# Mutational analysis of a nanobody against a FeoA domain protein

The target was a FeoA domain protein from Eubacteriales.

Target sequence: MRSLAQLERDEKCRVERLLLAGDMKRRLMDLGFTKGTTVTCVLCGSGIKAYLVRGAVIALRNEDADKVPVSEIKN

Starting nanobody, numbered sequentially along the chain: QVQLQESGGGLVQAGSSLRLACAATGSTSSISFTGWYRQAPGKQRGMVAIIDTGGNTNYADSVKGRFTISRDNAKNTVYLQMNSLKPEDTATYYCHAISMEPGRRGGGAIDYWGQGTQVTVSS

Computed backbone of the complex, before any changes:
Amino acid sequence: MRSLAQLERDEKCRVERLLLAGDMKRRLMDLGFTKGTTVTCVLCGSGIKAYLVRGAVIALRNEDADKVPVSEIKN
Amino acid sequence: QVQLQESGGGLVQAGSSLRLACAATGSTSSISFTGWYRQAPGKQRGMVAIIDTGGNTNYADSVKGRFTISRDNAKNTVYLQMNSLKPEDTATYYCHAISMEPGRRGGGAIDYWGQGTQVTVSS
């Protein structure tokens, strides 16, 4: 299963779950990273990516994004 | 600690151009992404454009081909060149920066916002 960290620029995906714990999990859930939510990678930096989720841009380091399994969006 | 100050807004006729500027002061070396959002009355704030430190950019579909985001590292300033303005571009435009500071809990990201600059496009 792919992670959020593996997205390419402009790639869209759906969040499957959060494998994070503690404060980071709560923060990501509050920001809208919940099962079924669509996320788009809008920029790919060195070790960090910017994601559009529910109208807001959120940056995550790749080590955190690797803990967010995602699925392909089907029509 | 980053402060953002927008400038360049105004009232113009449709088809005109404006250039917005977002000057950043403070701990600017930790900024990873800078962008512009806009909010019209009764609407939710939405992303317009974003730029990273390497100069890579992305845009909302509604502005592609008309708006250009750029940066001047010497001035710590990010610009939004807005060409072929339409009445639907009327909004308050906000500068947004994401700082990724080392050692911060919760992934280290901090969001900074400017106070906004008004752009009004008359038909």

All structures and outcomes described here were computed by prediction, and none was measured experimentally.

## CDR3 and the target's strands

The first variant combined p.Ala109Ile and p.Ile110Val in CDR3 and was predicted to improve binding. Ala109 had only grazed the target's Arg27 and Ala59, whereas the longer isoleucine rested against target Ile48. Position 110 made no lasting contact in either form, and binder Ile98 lost target Val57. The new hydrophobic contact was the likelier source of the gain, although neither mutation was tried alone. This variant became the current lead.

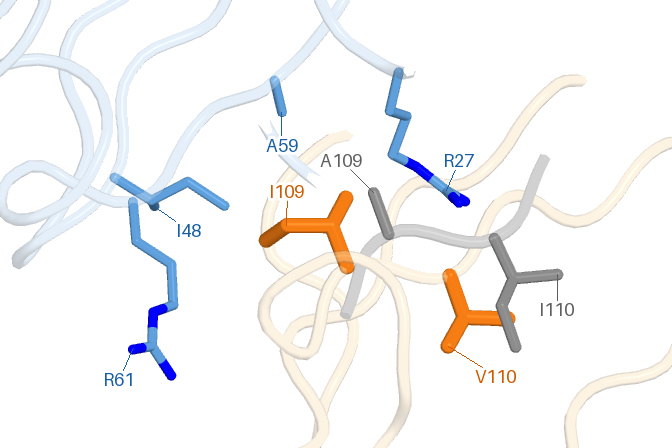
Mutations p.Ala109Ile and p.Ile110Val, with old side chains in gray, new ones in orange, and target Arg27, Ile48, Ala59 and Arg61 in blue. Dashes in these pictures mark polar contacts in a single prediction; only those that persist from model to model count as bonds in the text.

## Contacts of CDR1, CDR2 and CDR3

Pairing p.Ile50Leu with p.Asp52Ser in CDR2 gave a poorer predicted binder. Leucine kept the contact with target Leu43, serine lay against that residue more closely than aspartate had, and binder Phe33 gained target Cys44 and Gly45. These contacts did not explain the decline, and the pair was dropped.

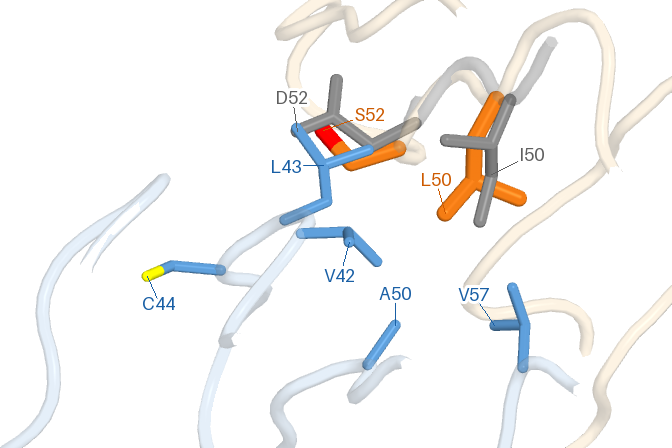
Mutations p.Ile50Leu and p.Asp52Ser near target Val42, Leu43 and Cys44.

Together, p.Phe33Leu in CDR1 and p.Asn58Val in CDR2 were expected to reduce affinity sharply. Phe33 had covered the target's Leu43, Ile48, Lys49, Ala50 and Ala59, a largely nonpolar strand surface that leucine only skimmed. Valine touched target Val42 and Leu43 but could not reproduce the hydrogen bonds from Asn58 to target Asp10 and the Val42 backbone. Either loss could have mattered, and new CDR3 contacts with target Arg27 did not compensate.

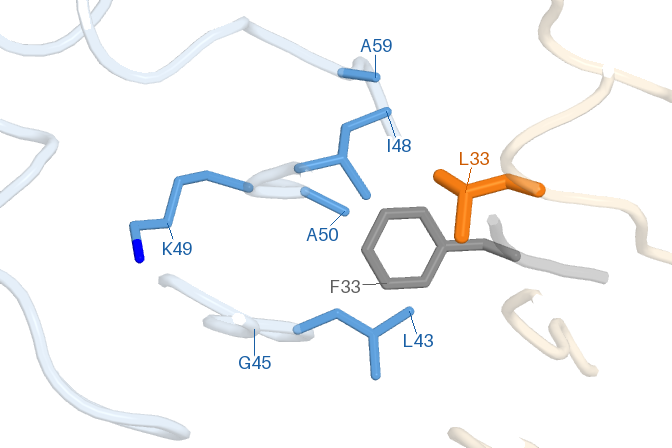
Mutation p.Phe33Leu beside target Leu43, Ile48, Ala50 and Ala59.

The CDR3 mutations p.His96Pro and p.Gly107Ala left predicted binding about the same. Proline gave up a marginal contact with target Val57. Ala107 brushed several hydrophobic target residues but lacked the glycine's backbone hydrogen bond to target Arg61, and framework Tyr37 lost its bond to the Val57 backbone. New contacts from binder Met100 to target Ala59 and Leu60 may have offset these losses. The current lead was retained.

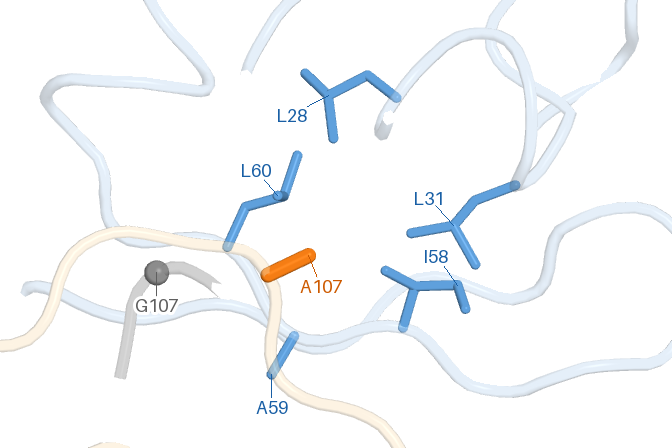
Mutation p.Gly107Ala near target Leu28, Leu31, Ile58, Ala59 and Leu60, with the old binder laid onto the new pose.

A variant carrying p.Phe33Gln and p.Ile98Tyr was a much poorer predicted binder. It could not be placed reliably on the target, so its contacts were unknown. A polar amide may have suited the nonpolar site of Phe33 badly, or tyrosine may have been too bulky where Ile98 had met target Ala59.

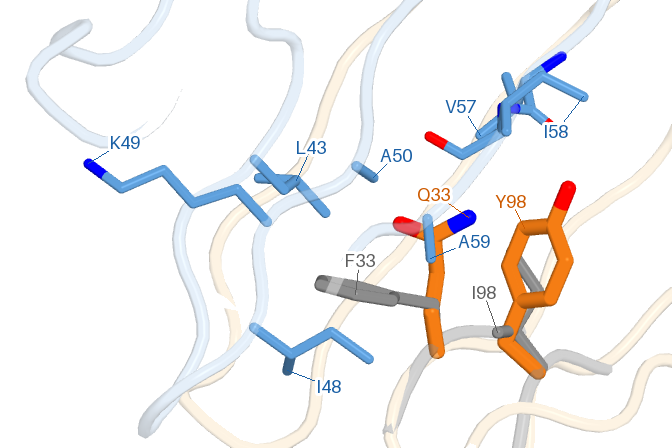
Mutations p.Phe33Gln and p.Ile98Tyr laid onto the earlier design's pose, near target Leu43, Ile48, Val57 and Ala59.

The combination of p.Phe33Lys and p.Thr57Asn was predicted to impair binding severely, and its position on the target was likewise uncertain. Binder Thr57 had bonded to target Arg9 through its backbone, which asparagine could in principle also do. Suspicion therefore fell mainly on lysine, whose charge would be costly to bury against hydrophobic residues.

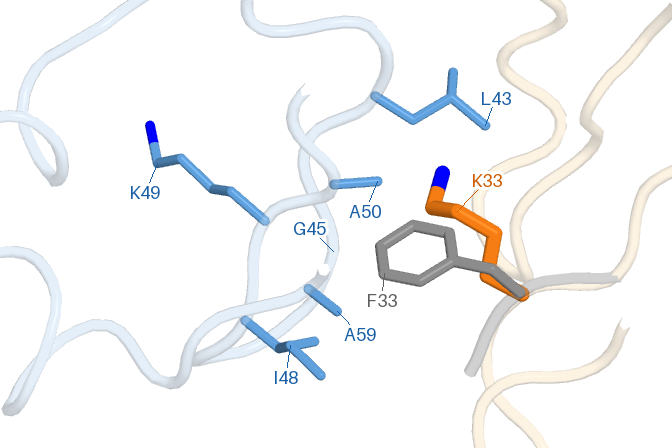
Mutation p.Phe33Lys laid onto the earlier design's pose, beside target Leu43, Ile48, Lys49 and Ala50.

On its own, p.Asn58Thr was expected to reduce affinity greatly. Like valine, threonine lay against target Val42 and Leu43 without bonding to Asp10 or the Val42 backbone. Binder Tyr37 also lost target Val57, and Phe33 lost target Ala59. A short, branched side chain apparently could not reach the polar partners that helped seat the nanobody.

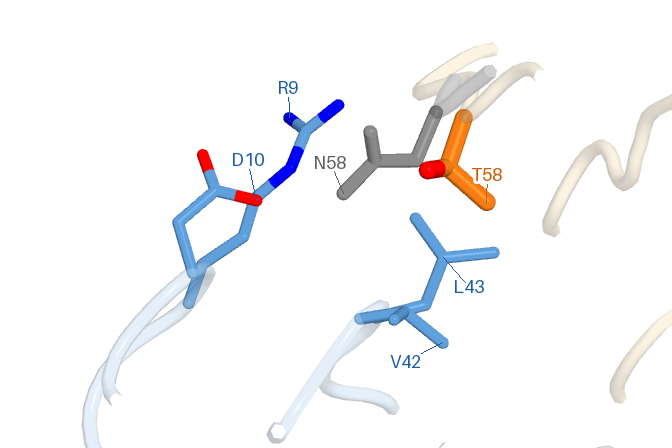
Mutation p.Asn58Thr with target Arg9, Asp10, Val42 and Leu43.

Introducing p.Asp52Phe with p.Gly107Glu produced a far poorer predicted binder with no dependable docked arrangement. Asp52 had sat at the fringe of target Leu43 and Cys44, while Gly107 had bonded to target Arg61. Either larger side chain might have crowded the interface, but their effects could not be separated.

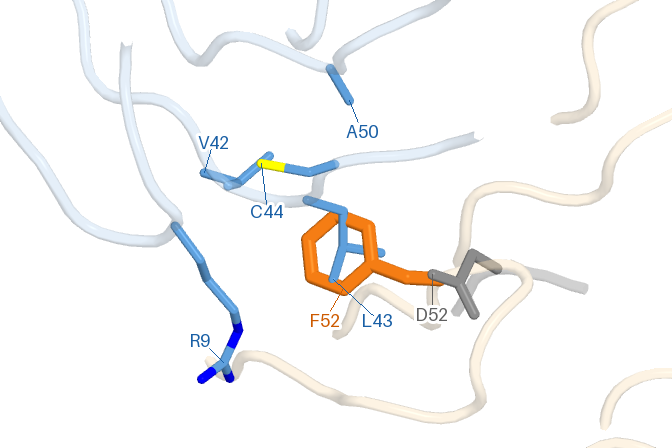
Mutation p.Asp52Phe laid onto the earlier design's pose, near target Val42, Leu43 and Cys44.

The single mutation p.Phe33Asn was predicted to impair binding drastically, and no trustworthy complex emerged. Replacing the ring that spanned target Leu43, Ile48 and Ala59 with a small polar group was thus sufficient for a large loss. This supported the inference that position 33 had contributed to the declines with glutamine and lysine.

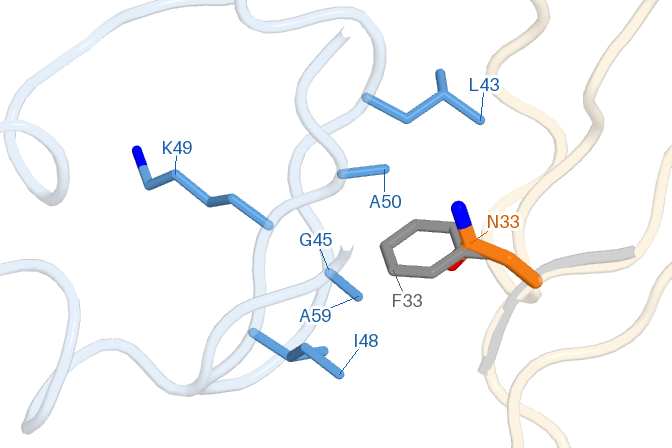
Mutation p.Phe33Asn laid onto the earlier design's pose, beside target Leu43, Ile48, Ala50 and Ala59.

## The target's helix and neighbouring strands

In CDR3, p.Gly106Val had essentially no effect on expected affinity. Glycine had made only glancing contact with Met24 and Arg27 on a target helix. Valine settled against target Asp23 and Met24, and binder Ile109 gained target Ala59. There was evidently room for a side chain here, but the mutation was not carried forward.

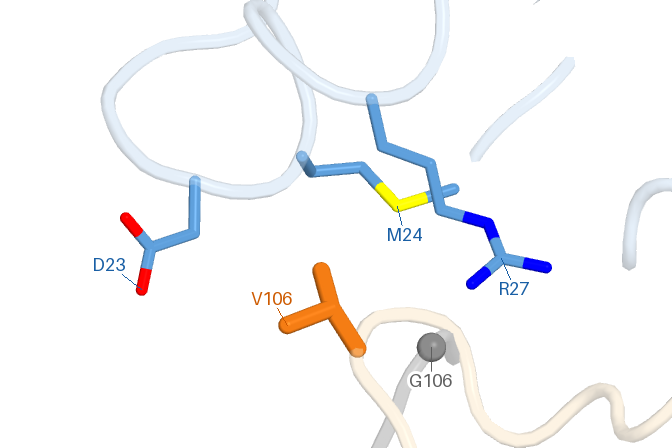
Mutation p.Gly106Val facing target Asp23, Met24 and Arg27.

When p.Gly106Val was accompanied by p.Phe33Val, the result was a poorer predicted binder. Of the target residues under the phenylalanine, Val33 retained only Leu43. Val106 now met target Met24 and Leu60, and Gly107 lost its bond to target Arg61. Since Val106 alone had been neutral, the loss probably arose at position 33, where valine was hydrophobic but too small to cover the site.

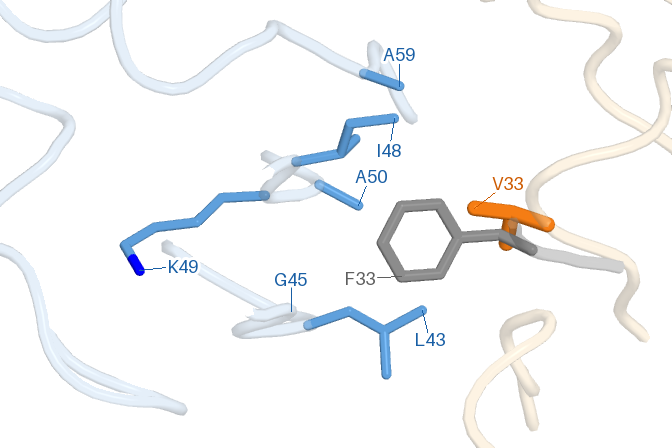
Mutation p.Phe33Val beside target Leu43, Ile48, Lys49, Ala50 and Ala59.

With p.Asn58Gln and p.Gly106Trp, predicted binding was largely unchanged. Glutamine lost the bond to the target's Val42 backbone but, unlike valine or threonine, kept the one to Asp10, suggesting that an amide able to reach this carboxylate mattered. Tryptophan extended across target Asp23, Met24 and Arg27, while binder Met100 left target Ile48. A gain at one position might have masked a loss at the other, and neither mutation was kept.

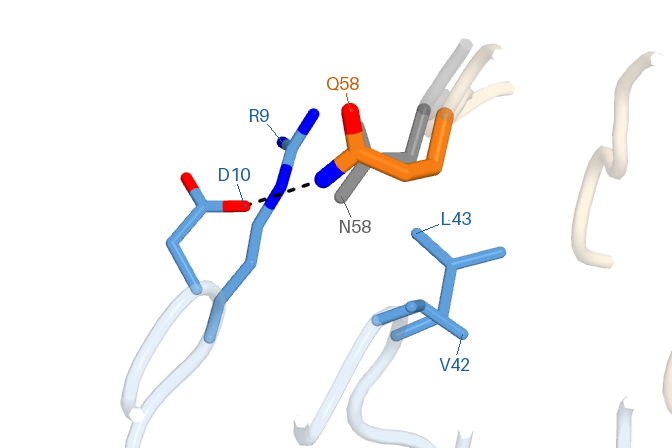
Mutation p.Asn58Gln with target Arg9, Asp10, Val42 and Leu43.

By itself, p.Gly106Tyr was expected to enhance affinity. Tyrosine lay along target Asp23, Met24 and Arg27, and binder Asp111 formed a salt bridge with Arg27, although Met100 again left target Ile48. An aromatic ring plausibly suited the methionine and the flat arginine side chain, covering more of the helix than valine had. Tryptophan had reached the same residues, but only alongside Gln58, so the two rings could not be compared directly. This variant became the current lead.

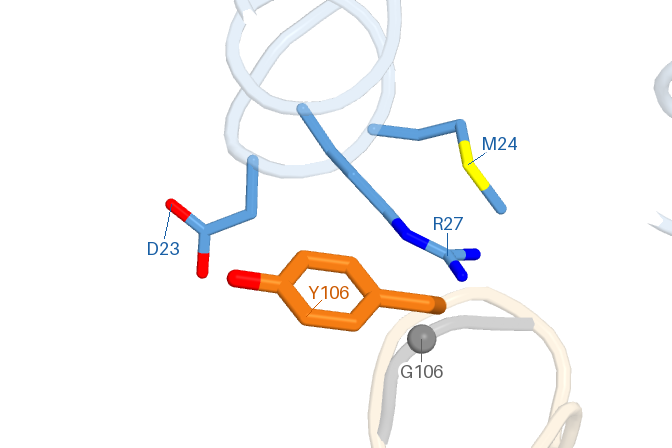
Mutation p.Gly106Tyr facing target Asp23, Met24 and Arg27.

## CDR1 and the region around target Ile48

The adjacent mutations p.Ser32Arg and p.Phe33Trp were predicted to impair binding markedly. Ser32 had rested on target Ile48, whereas arginine only grazed Ile48 and Ser46. Tryptophan touched the same target residues as phenylalanine, so the contacts offered little explanation for so large a decline. The bigger ring may have fitted the site less well.

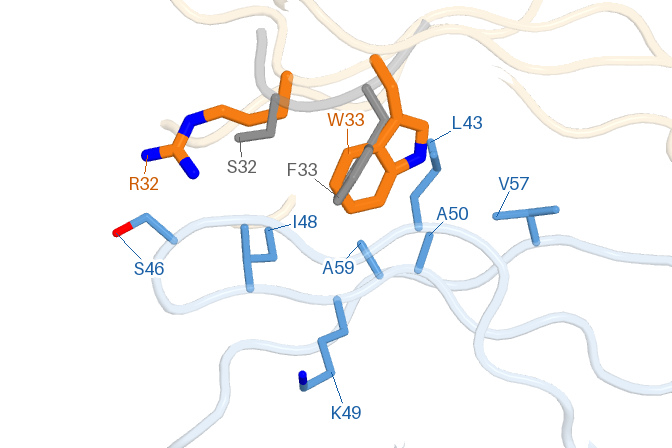
Mutations p.Ser32Arg and p.Phe33Trp near target Leu43, Ser46, Ile48 and Ala59.

Expected affinity remained about level with p.Ser32Ile and p.Ile51Leu. Isoleucine met target Ile48 as serine had, and position 51 stayed peripheral to target Leu43. The binder's Met47, Ile50 and Asp52 gained contact with target Leu52, Val57 and Leu43, respectively, without evident benefit. The current lead stood.

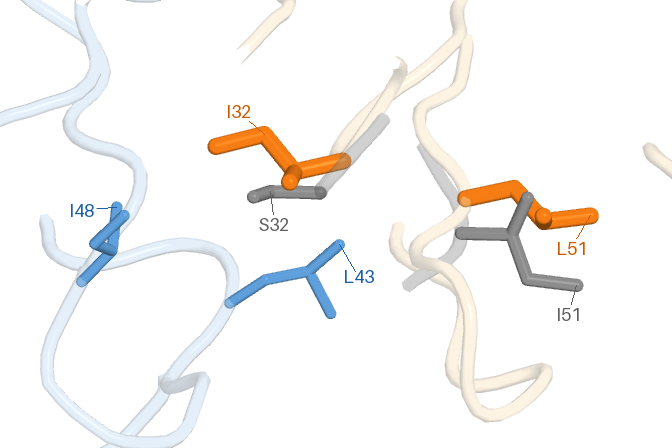
Mutations p.Ser32Ile and p.Ile51Leu with target Leu43 and Ile48.

Combining p.Ser32Arg with p.Asp111Asn in CDR3 yielded a better predicted binder, and both mutations were kept. Arg32 had no persistent target contact in place of the serine's with Ile48, and Asn111 only skimmed target Arg27, giving up the salt bridge. Binder Met47, Ile50 and Asp52 gained the same contacts as in the preceding, neutral variant, so the improvement remained unexplained. The tolerance of Arg32 here did suggest that Trp33 had caused the earlier decline.

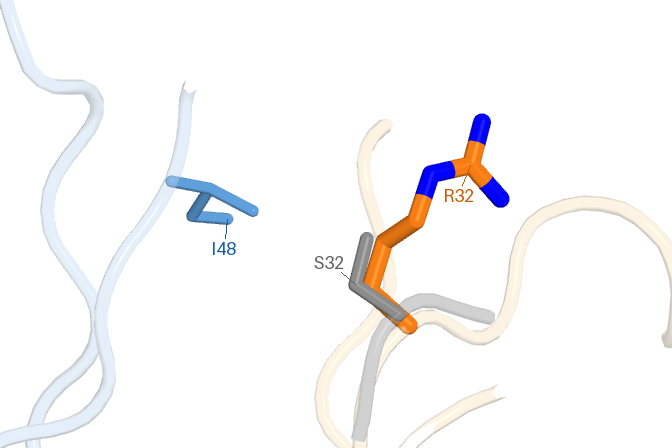
Mutation p.Ser32Arg beside target Ile48.

## The interface as a whole

This last variant was the best overall and a far better predicted binder than the starting nanobody, with a confidently modelled interface. It carried p.Ser32Arg, p.Gly106Tyr, p.Ala109Ile, p.Ile110Val and p.Asp111Asn.

Final sequence: QVQLQESGGGLVQAGSSLRLACAATGSTSSIRFTGWYRQAPGKQRGMVAIIDTGGNTNYADSVKGRFTISRDNAKNTVYLQMNSLKPEDTATYYCHAISMEPGRRYGGIVNYWGQGTQVTVSS

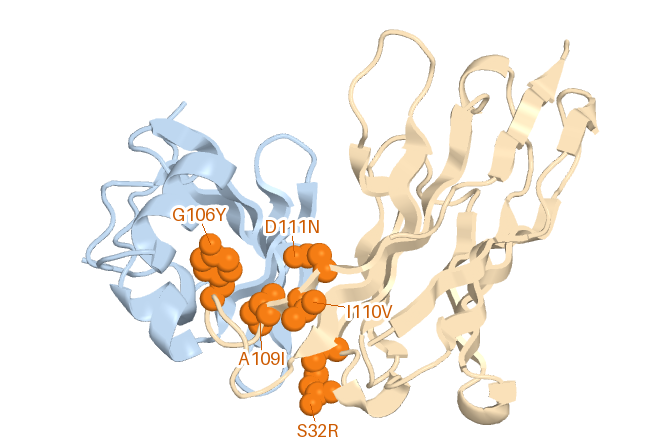
The final complex, with the target in pale blue, the binder in pale orange and side chains that differ from the start as orange spheres.

The predictions favored hydrophobic coverage of the target's strands, centred on binder Phe33 over Leu43, Ile48, Lys49, Ala50 and Ala59. Around it, binder Ile98 and Ile109 met target Ala59, with Ile109 also reaching Ile48, while Tyr37, Met47 and Ile50 surrounded target Val57. At the polar edge, they favored an amide at binder position 58 that could bond to target Asp10, beside a backbone bond from Thr57 to target Arg9. On the target's helix, they favored tyrosine at binder position 106 across Asp23, Met24 and Arg27. Binder Arg105 formed a salt bridge with Asp23 in the final model, whereas the bridge to Arg27 appeared dispensable.

The predictions argued against short, branched residues at position 58 and, less conclusively, against enlarging positions 52 and 107 together. Above all, they favored leaving Phe33 in place, since every variant that replaced it, whether with a smaller, larger, polar or charged residue, was a poorer predicted binder.